# Editing a minibinder against DsrE

The target was the sulfur reduction protein DsrE from Verrucomicrobiota.

Target sequence: MEQEQVPKARKLGILISVAPTHASFHHGLQLAAAALTAKDEVYLYCLDDAVAGVEDQRVQTLRGHGLRLFACAYACQRRKIVPGENALYGGLTLLNDVMSATDRFVSFN

Starting binder: MSEEELEEKIPEKLYEIIWMDDEDEEELEEKSEELLELLREEKEDPPISIVYEENGENKFLQWSRKGDKLERIERVIEDKEELRKLL

In silico complex, binder last:
């Protein structure tokens, strides 16, 4: 049984709060992709306008590669976006949990 | 620089920076300046915040453009609610 040769994965949290059309949204996803390739555990929380990107194909492709996807339920409600099953939806308490669980946290605003 | 080169270099530099320890301040400053130059090539200048916990402290690092200069801000934030307000 291989039990202790593999280092524990580092946990990276990413917050994006801008719309999917902004360059910073793309930069956040590029960082997530690089981190997944490096075998980090990657958590992405979509806040404000970024909730429109939960179902973006770029995001869902990363989710297929292991990205853990979260989104603000209140931001969805305000924007009349119906939460689907492809992310965990919650509030700012959920965001605080992600920030507390990760070893590094980066925001793209 | 071409859009293709920027797409490769920006995430590489970000990834290098986010896992650096603060014991190598000269290297962190150099890489941070390189990152901000790459962001200028995008003709956008958004703030980027890196938050991490070290020895029971939440550190807040931000690079932002102020005129023609880049400014690094480092803070120790003890309350997670205060940290959220900064984001």
């Amino acid at each position: 049984m291989e039990q202790e040769q593999v280092p524990k994965a580092r946990k990276l949290g990413i917050l994006i709060s801008v719309a999917p059309t902004h360059a910073s949204f793309h930069h956040g996803l590029q960082l997530a992709a690089a981190a997944l390739t490096a075998k980090d555990e990657v958590y992405l929380y979509c806040l404000d306008d970024a909730v429109a990107g939960v179902e973006d194909q770029r995001v869902q492709t990363l989710r297929g590669h292991g990205l853990r996807l979260f989104a603000c339920a209140y931001a969805c409600q305000r924007r009349k976006i119906v939460p689907g099953e492809n992310a965990l939806y919650g509030g700012l308490t959920l965001l605080n949990d992600v920030m507390s669980a990760t070893d590094r946290f980066v925001s793209f605003n | 620089m071409s859009e293709e080169e920027l797409e490769e270099k920006i995430p590489e530099k970000l990834y290098e920076i986010i896992w650096m320890d603060d014991e190598d301040e000269e290297e962190l400053e150099e890489k941070s300046e390189e990152l901000l130059e790459l962001l200028r090539e995008e003709k956008e200048d958004p703030p980027i915040s890196i938050v991490y916990e070290e020895n029971g402290e939440n550190k807040f690092l931000q690079w932002s453009r102020k005129g023609d200069k880049l400014e690094r801000i480092e803070r120790v934030i003890e309350d997670k609610e205060e940290l959220r307000k900064l984001l």

All structures and binding outcomes here were computed rather than measured.

## Helices at either end of the binder

The first variant combined E7→V in helix 1 with L87→E at the C-terminus, and my read of the prediction was a loss in affinity. Valine gave up E7's hydrogen bonds to target H26 and Q30. L87 had rested against target L15, M99 and F105, whereas glutamate only grazed target D48, suggesting that a charge suited that greasy patch poorly.

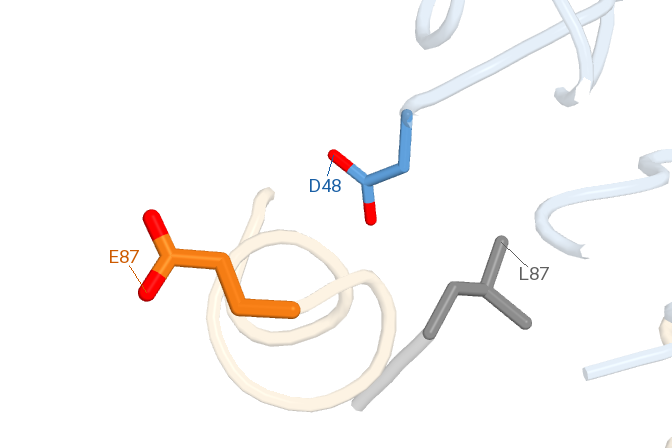
L87→E near target D48, with the old binder laid onto the new pose (old side chain gray, new one orange, target residues blue). Only one of the repeated predictions is pictured each time, with dashes for its possible hydrogen bonds; the description keeps to bonds found in a majority of the models.

The L83→F edit in helix 3 was predicted to help binding. Leucine had touched target M99, and phenylalanine reached target F105 as well, probably because its broad ring covered more of the hydrophobic surface. This variant became the template, the best design so far and the base for further edits.

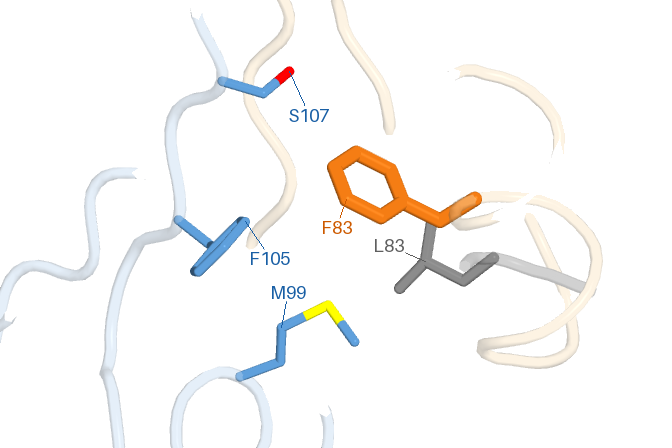
L83→F beside target M99, F105 and S107.

Carrying I18→A in helix 1 and R72→K in strand 3, the binder was expected to bind less readily, so neither edit was kept. Alanine retained the backbone hydrogen bond to target R104 but lost isoleucine's packing against target L12 and V106. Position 72 had no lasting target contact in either form, making the shortened side chain at 18 the likelier cause.

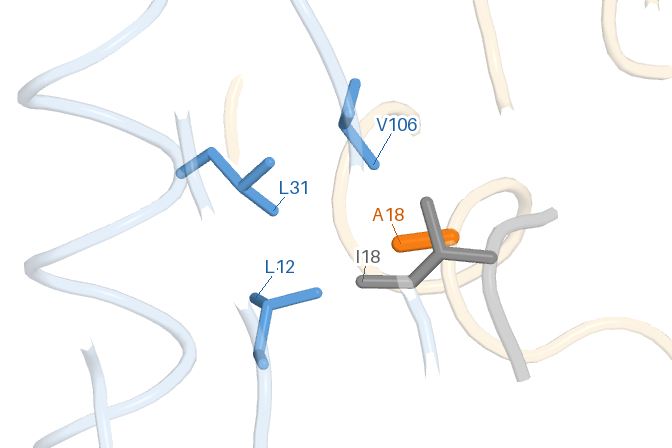
I18→A with target L12, L31 and V106.

The template was next changed by two loop edits, M20→E and L87→H. What followed was a large predicted impairment, and both were dropped. Glutamate lost methionine's faint touch on target R104. Histidine stayed against target L15 and added contact with S107 and a hydrogen bond to N109, but binder W19, P47 and R84 each lost packing. These shifts did not clearly explain the size of the drop.

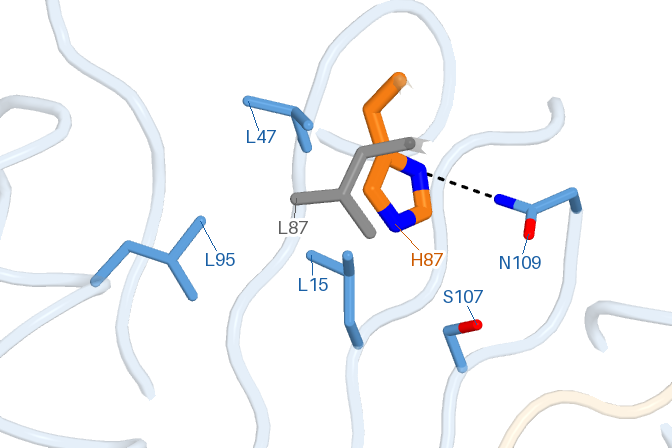
L87→H among target L15, L47, L95, S107 and N109.

## Helix 3 and the paired strand

With L6→A in helix 1, I48→V in strand 1 and K80→A in helix 3, the modelled binder gripped far worse, and the template stood. A6 lost a light touch on target H27, while V48 still met target F108. Position 80 shifted from target M99 to L95 and N96, and binder R84 traded target N96 and M99 for L47 and D48. Helix 3 may have settled differently, though no single edit could be blamed.

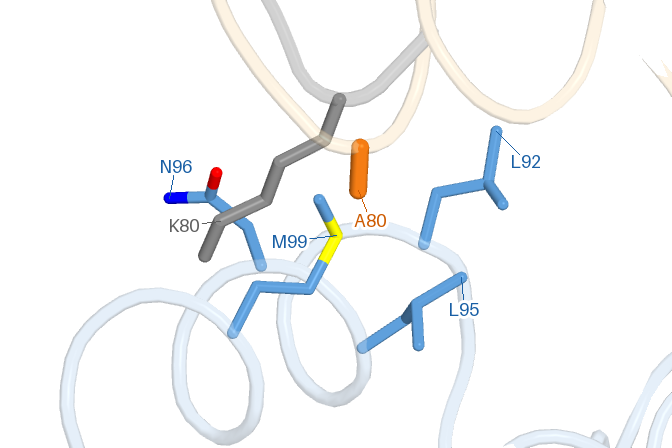
K80→A with target L92, L95, N96 and M99, the old binder superposed on the new pose.

In terms of predicted binding, K80→T alone made the binder inferior to the template, so lysine stayed. Threonine still touched target M99 and formed a hydrogen bond to target N96, but binder R84 came away from M99. Lysine's long, flexible chain may have seated the helix better.

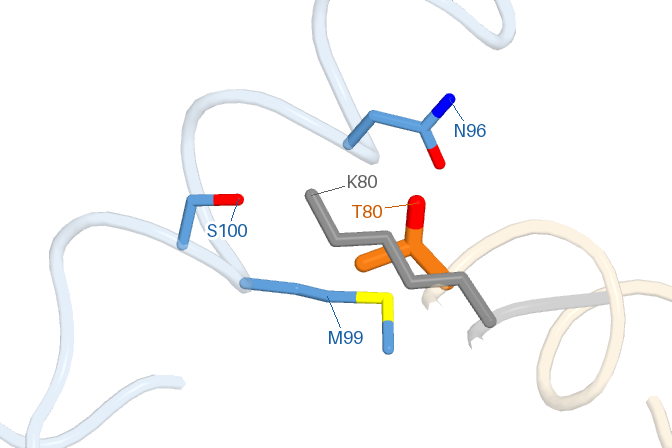
K80→T next to target N96, M99 and S100.

My read on V51→I in strand 1 was a computed loss in affinity, and valine was retained. The backbone hydrogen bond to target F105 survived, and isoleucine added packing on that residue, while binder R84 again lost target M99. The extra methyl group may have crowded an already snug site.

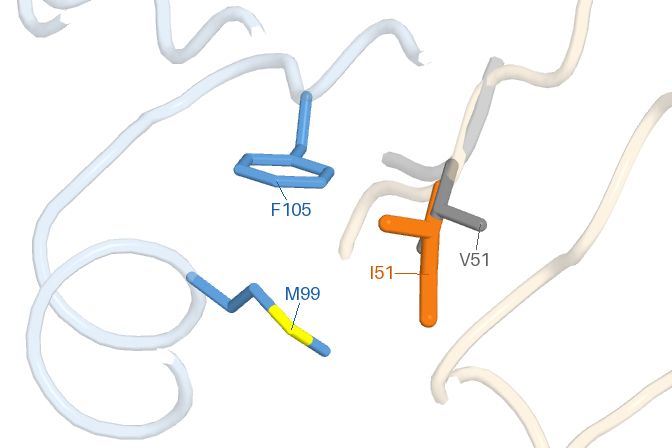
V51→I alongside target M99 and F105.

Pairing the loop edit E42→D with K80→D was predicted to hurt binding, and the pair was discarded. D42 preserved the hydrogen bond to target H27. D80, however, left target M99 and merely brushed N96, plausibly because a short acid could not supply lysine's stretch of hydrocarbon.

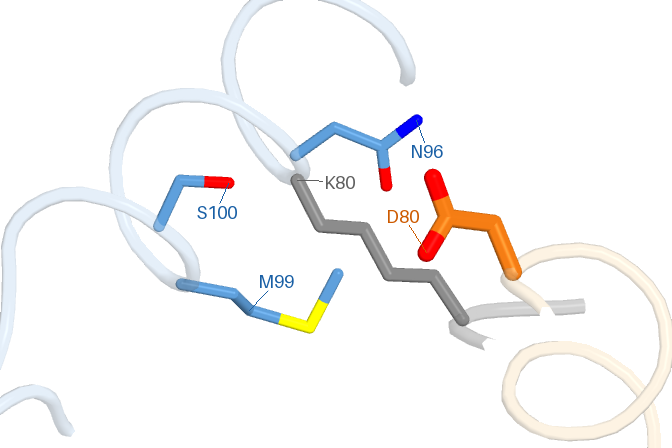
K80→D near target N96, M99 and S100.

## Helix 1 and strand 1

Given E7→S in helix 1 plus P46→E and E53→R in strand 1, the binder was expected to bind less readily, leaving the template unchanged. S7 hydrogen-bonded to target H26 and R53 to the backbone of target S100 and D103, while E46 only skimmed target N109. Meanwhile, binder E44, P47 and I48 lost their packing on target A23, N109 and F108, respectively. The new polar contacts apparently did not make up for that.

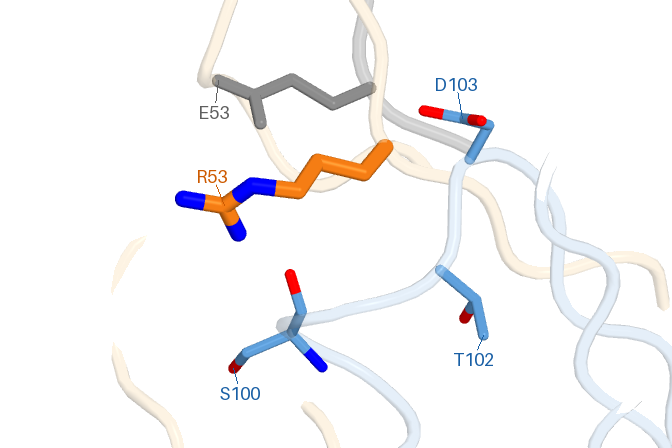
E53→R with target S100, T102 and D103.

Helix 1 was then changed by I10→V, L14→A and W19→P. Predicted binding was severely impaired, and the variant was set aside. The original residues had covered target H27, F108 and, through W19, a broad patch including R10, K11, L12, D103 and R104. The variant could not be placed reliably on the target, so its contacts were unknown. All three side chains shrank, and proline may also have distorted the helix.

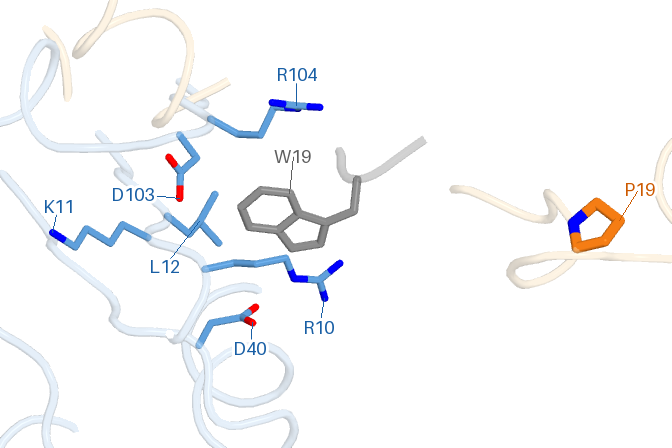
W19→P, with the variant laid onto the earlier design's pose, beside target R10, K11, L12, D40, D103 and R104.

With I48→Q in strand 1 and F83→E in helix 3, the binder's computed grip was far worse, and neither edit went forward. Glutamine lost isoleucine's hold on target F108, and glutamate kept target M99 but lost F105. Both put polar groups where hydrophobic side chains had met aromatic rings, a likely source of the penalty.

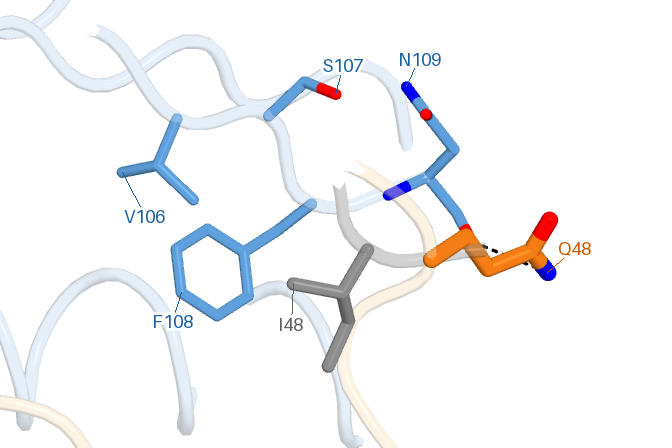
I48→Q along target V106, S107, F108 and N109.

For predicted binding, K9→R and Y15→F in helix 1, together with F83→L, left the binder inferior to the template, which stayed. Position 9 remained off the interface. F15 kept much of its hydrophobic packing but, lacking a hydroxyl, lost the hydrogen bonds to target R10 and D40. L83 no longer reached target F105, and since it reversed an earlier gain, it was a natural suspect.

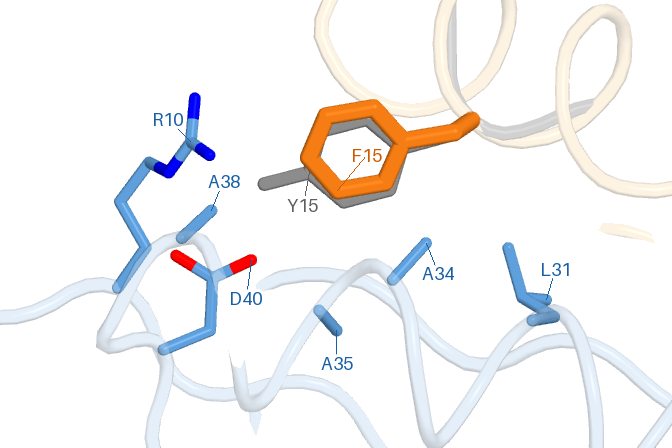
Y15→F among target R10, L31, A34, A35, A38 and D40.

My read on L14→V in helix 1, with P47→L and E53→R in strand 1, was a large gain in predicted affinity. Position 14 moved from target F108 to L31, which binder P11 now touched too. L47 kept proline's packing and backbone hydrogen bond with target N109, and R53 made no persistent target contact. Helix 1 may have fitted better, or leucine may have suited the strand better than proline, but the contacts did not single out a cause. All three edits entered the template.

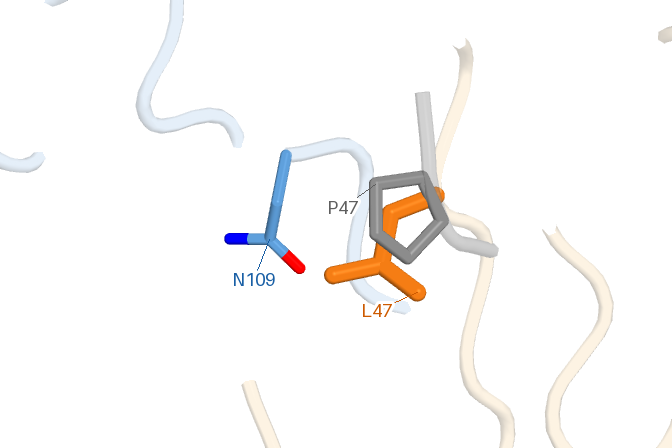
P47→L beside target N109.

## Around the target's H27 and L31

The combination of P11→V in helix 1 and P46→E in strand 1 was predicted to help binding. Valine added target H27 to proline's contacts with Q30 and L31. Where P46 had made only glancing contact, glutamate hydrogen-bonded to target S24 and H27, both suitable partners for a carboxylate. P46→E had not made these bonds in the earlier variant, so its role seemed to depend on its surroundings. Both edits were carried forward.

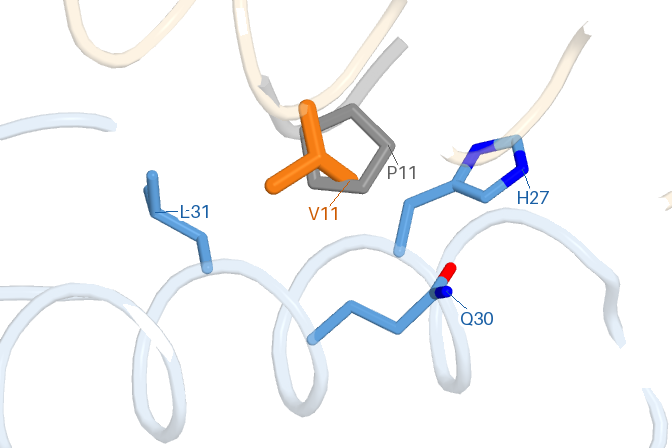
P11→V with target H27, Q30 and L31.

Bearing Y15→F alone, the binder was expected to bind about as before, and the template kept tyrosine. The ring still lay against target L31 and A35, although the hydrogen bonds to target R10 and D40 disappeared. Those bonds apparently added little, which also pointed toward F83→L as the trouble in the earlier variant containing Y15→F.

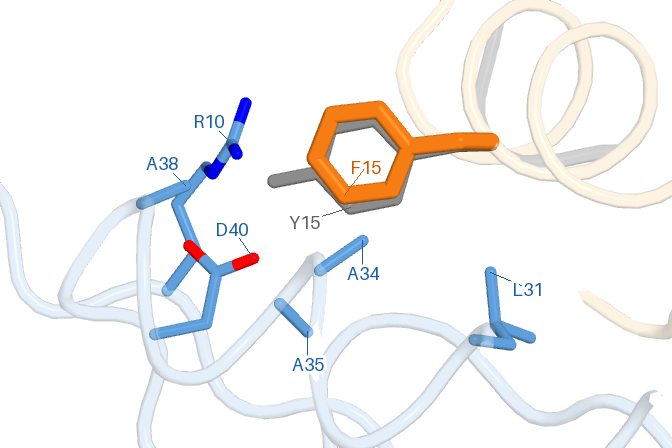
Y15→F shown with target R10, L31, A34, A35, A38 and D40.

## The ends of strand 1 and the flanking helices

The binder was changed by I10→T in helix 1, Y52→E in strand 1 and R84→F in helix 3. The modelled result was weaker binding, so the template held. Position 10 still just brushed target H27, but glutamate lost tyrosine's contact with target R104, despite its complementary charge. F84 lay against target L92, L95 and N96 without arginine's hydrogen bond to N96. Either loss could have mattered.

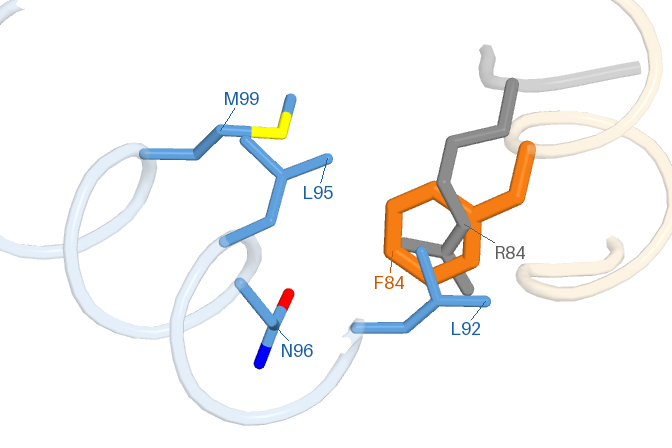
R84→F near target L92, L95, N96 and M99.

With V14→I in helix 1, E44→L in a loop and E46→R in strand 1, the binder was predicted to grip far worse, and the edits were rejected. I14 touched target F108 as well as L31. L44 exchanged a hydrogen bond to the backbone of target A23 for packing on H22 and A23, and R46 still bonded to target S24 and H27. These contacts explained little, though removing two negative charges and adding a positive one near the target's histidines may have been costly.

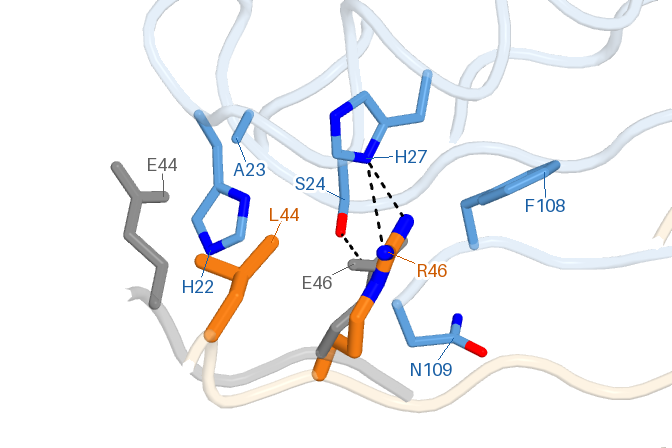
E46→R and E44→L with target H22, A23, S24, H27, F108 and N109.

## The interface as a whole

The best design carried P11→V, L14→V, P46→E, P47→L, E53→R and L83→F. It had a confidently modelled interface and was predicted to bind far better than the starting binder.

Final binder: MSEEELEEKIVEKVYEIIWMDDEDEEELEEKSEELLELLREEKEDELISIVYRENGENKFLQWSRKGDKLERIERVIEDKEEFRKLL

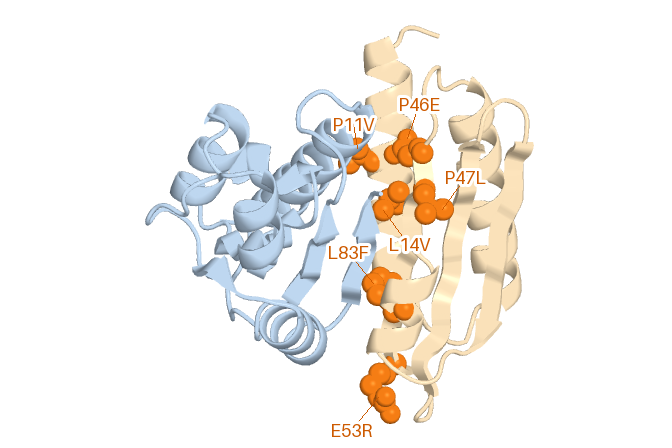
The final complex, with the target pale blue, the binder pale orange and side chains that differ from the start as orange spheres.

The predictions favored a binder strand whose positions 47, 49 and 51 paired backbone to backbone with target N109, S107 and F105. Along it, they favored hydrophobic residues at 48 and 50 against target F108 and V106, and valine over isoleucine at 51. In helix 3, the clearest preferences were phenylalanine at 83, spanning target M99 and F105, and lysine at 80.

On evidence mostly from combined edits, they also favored compact hydrophobics at binder 11 and 14 around target L31, isoleucine at 18 and tryptophan at 19 near target L12, and glutamates at 44 and 46 facing target A23, S24 and H27. Either tyrosine or phenylalanine served at binder 15. The changes to avoid, by these predictions, were trimming anchors such as I18 and W19, placing polar or charged groups against the target's hydrophobic patches, and gaining hydrogen bonds at the expense of packing.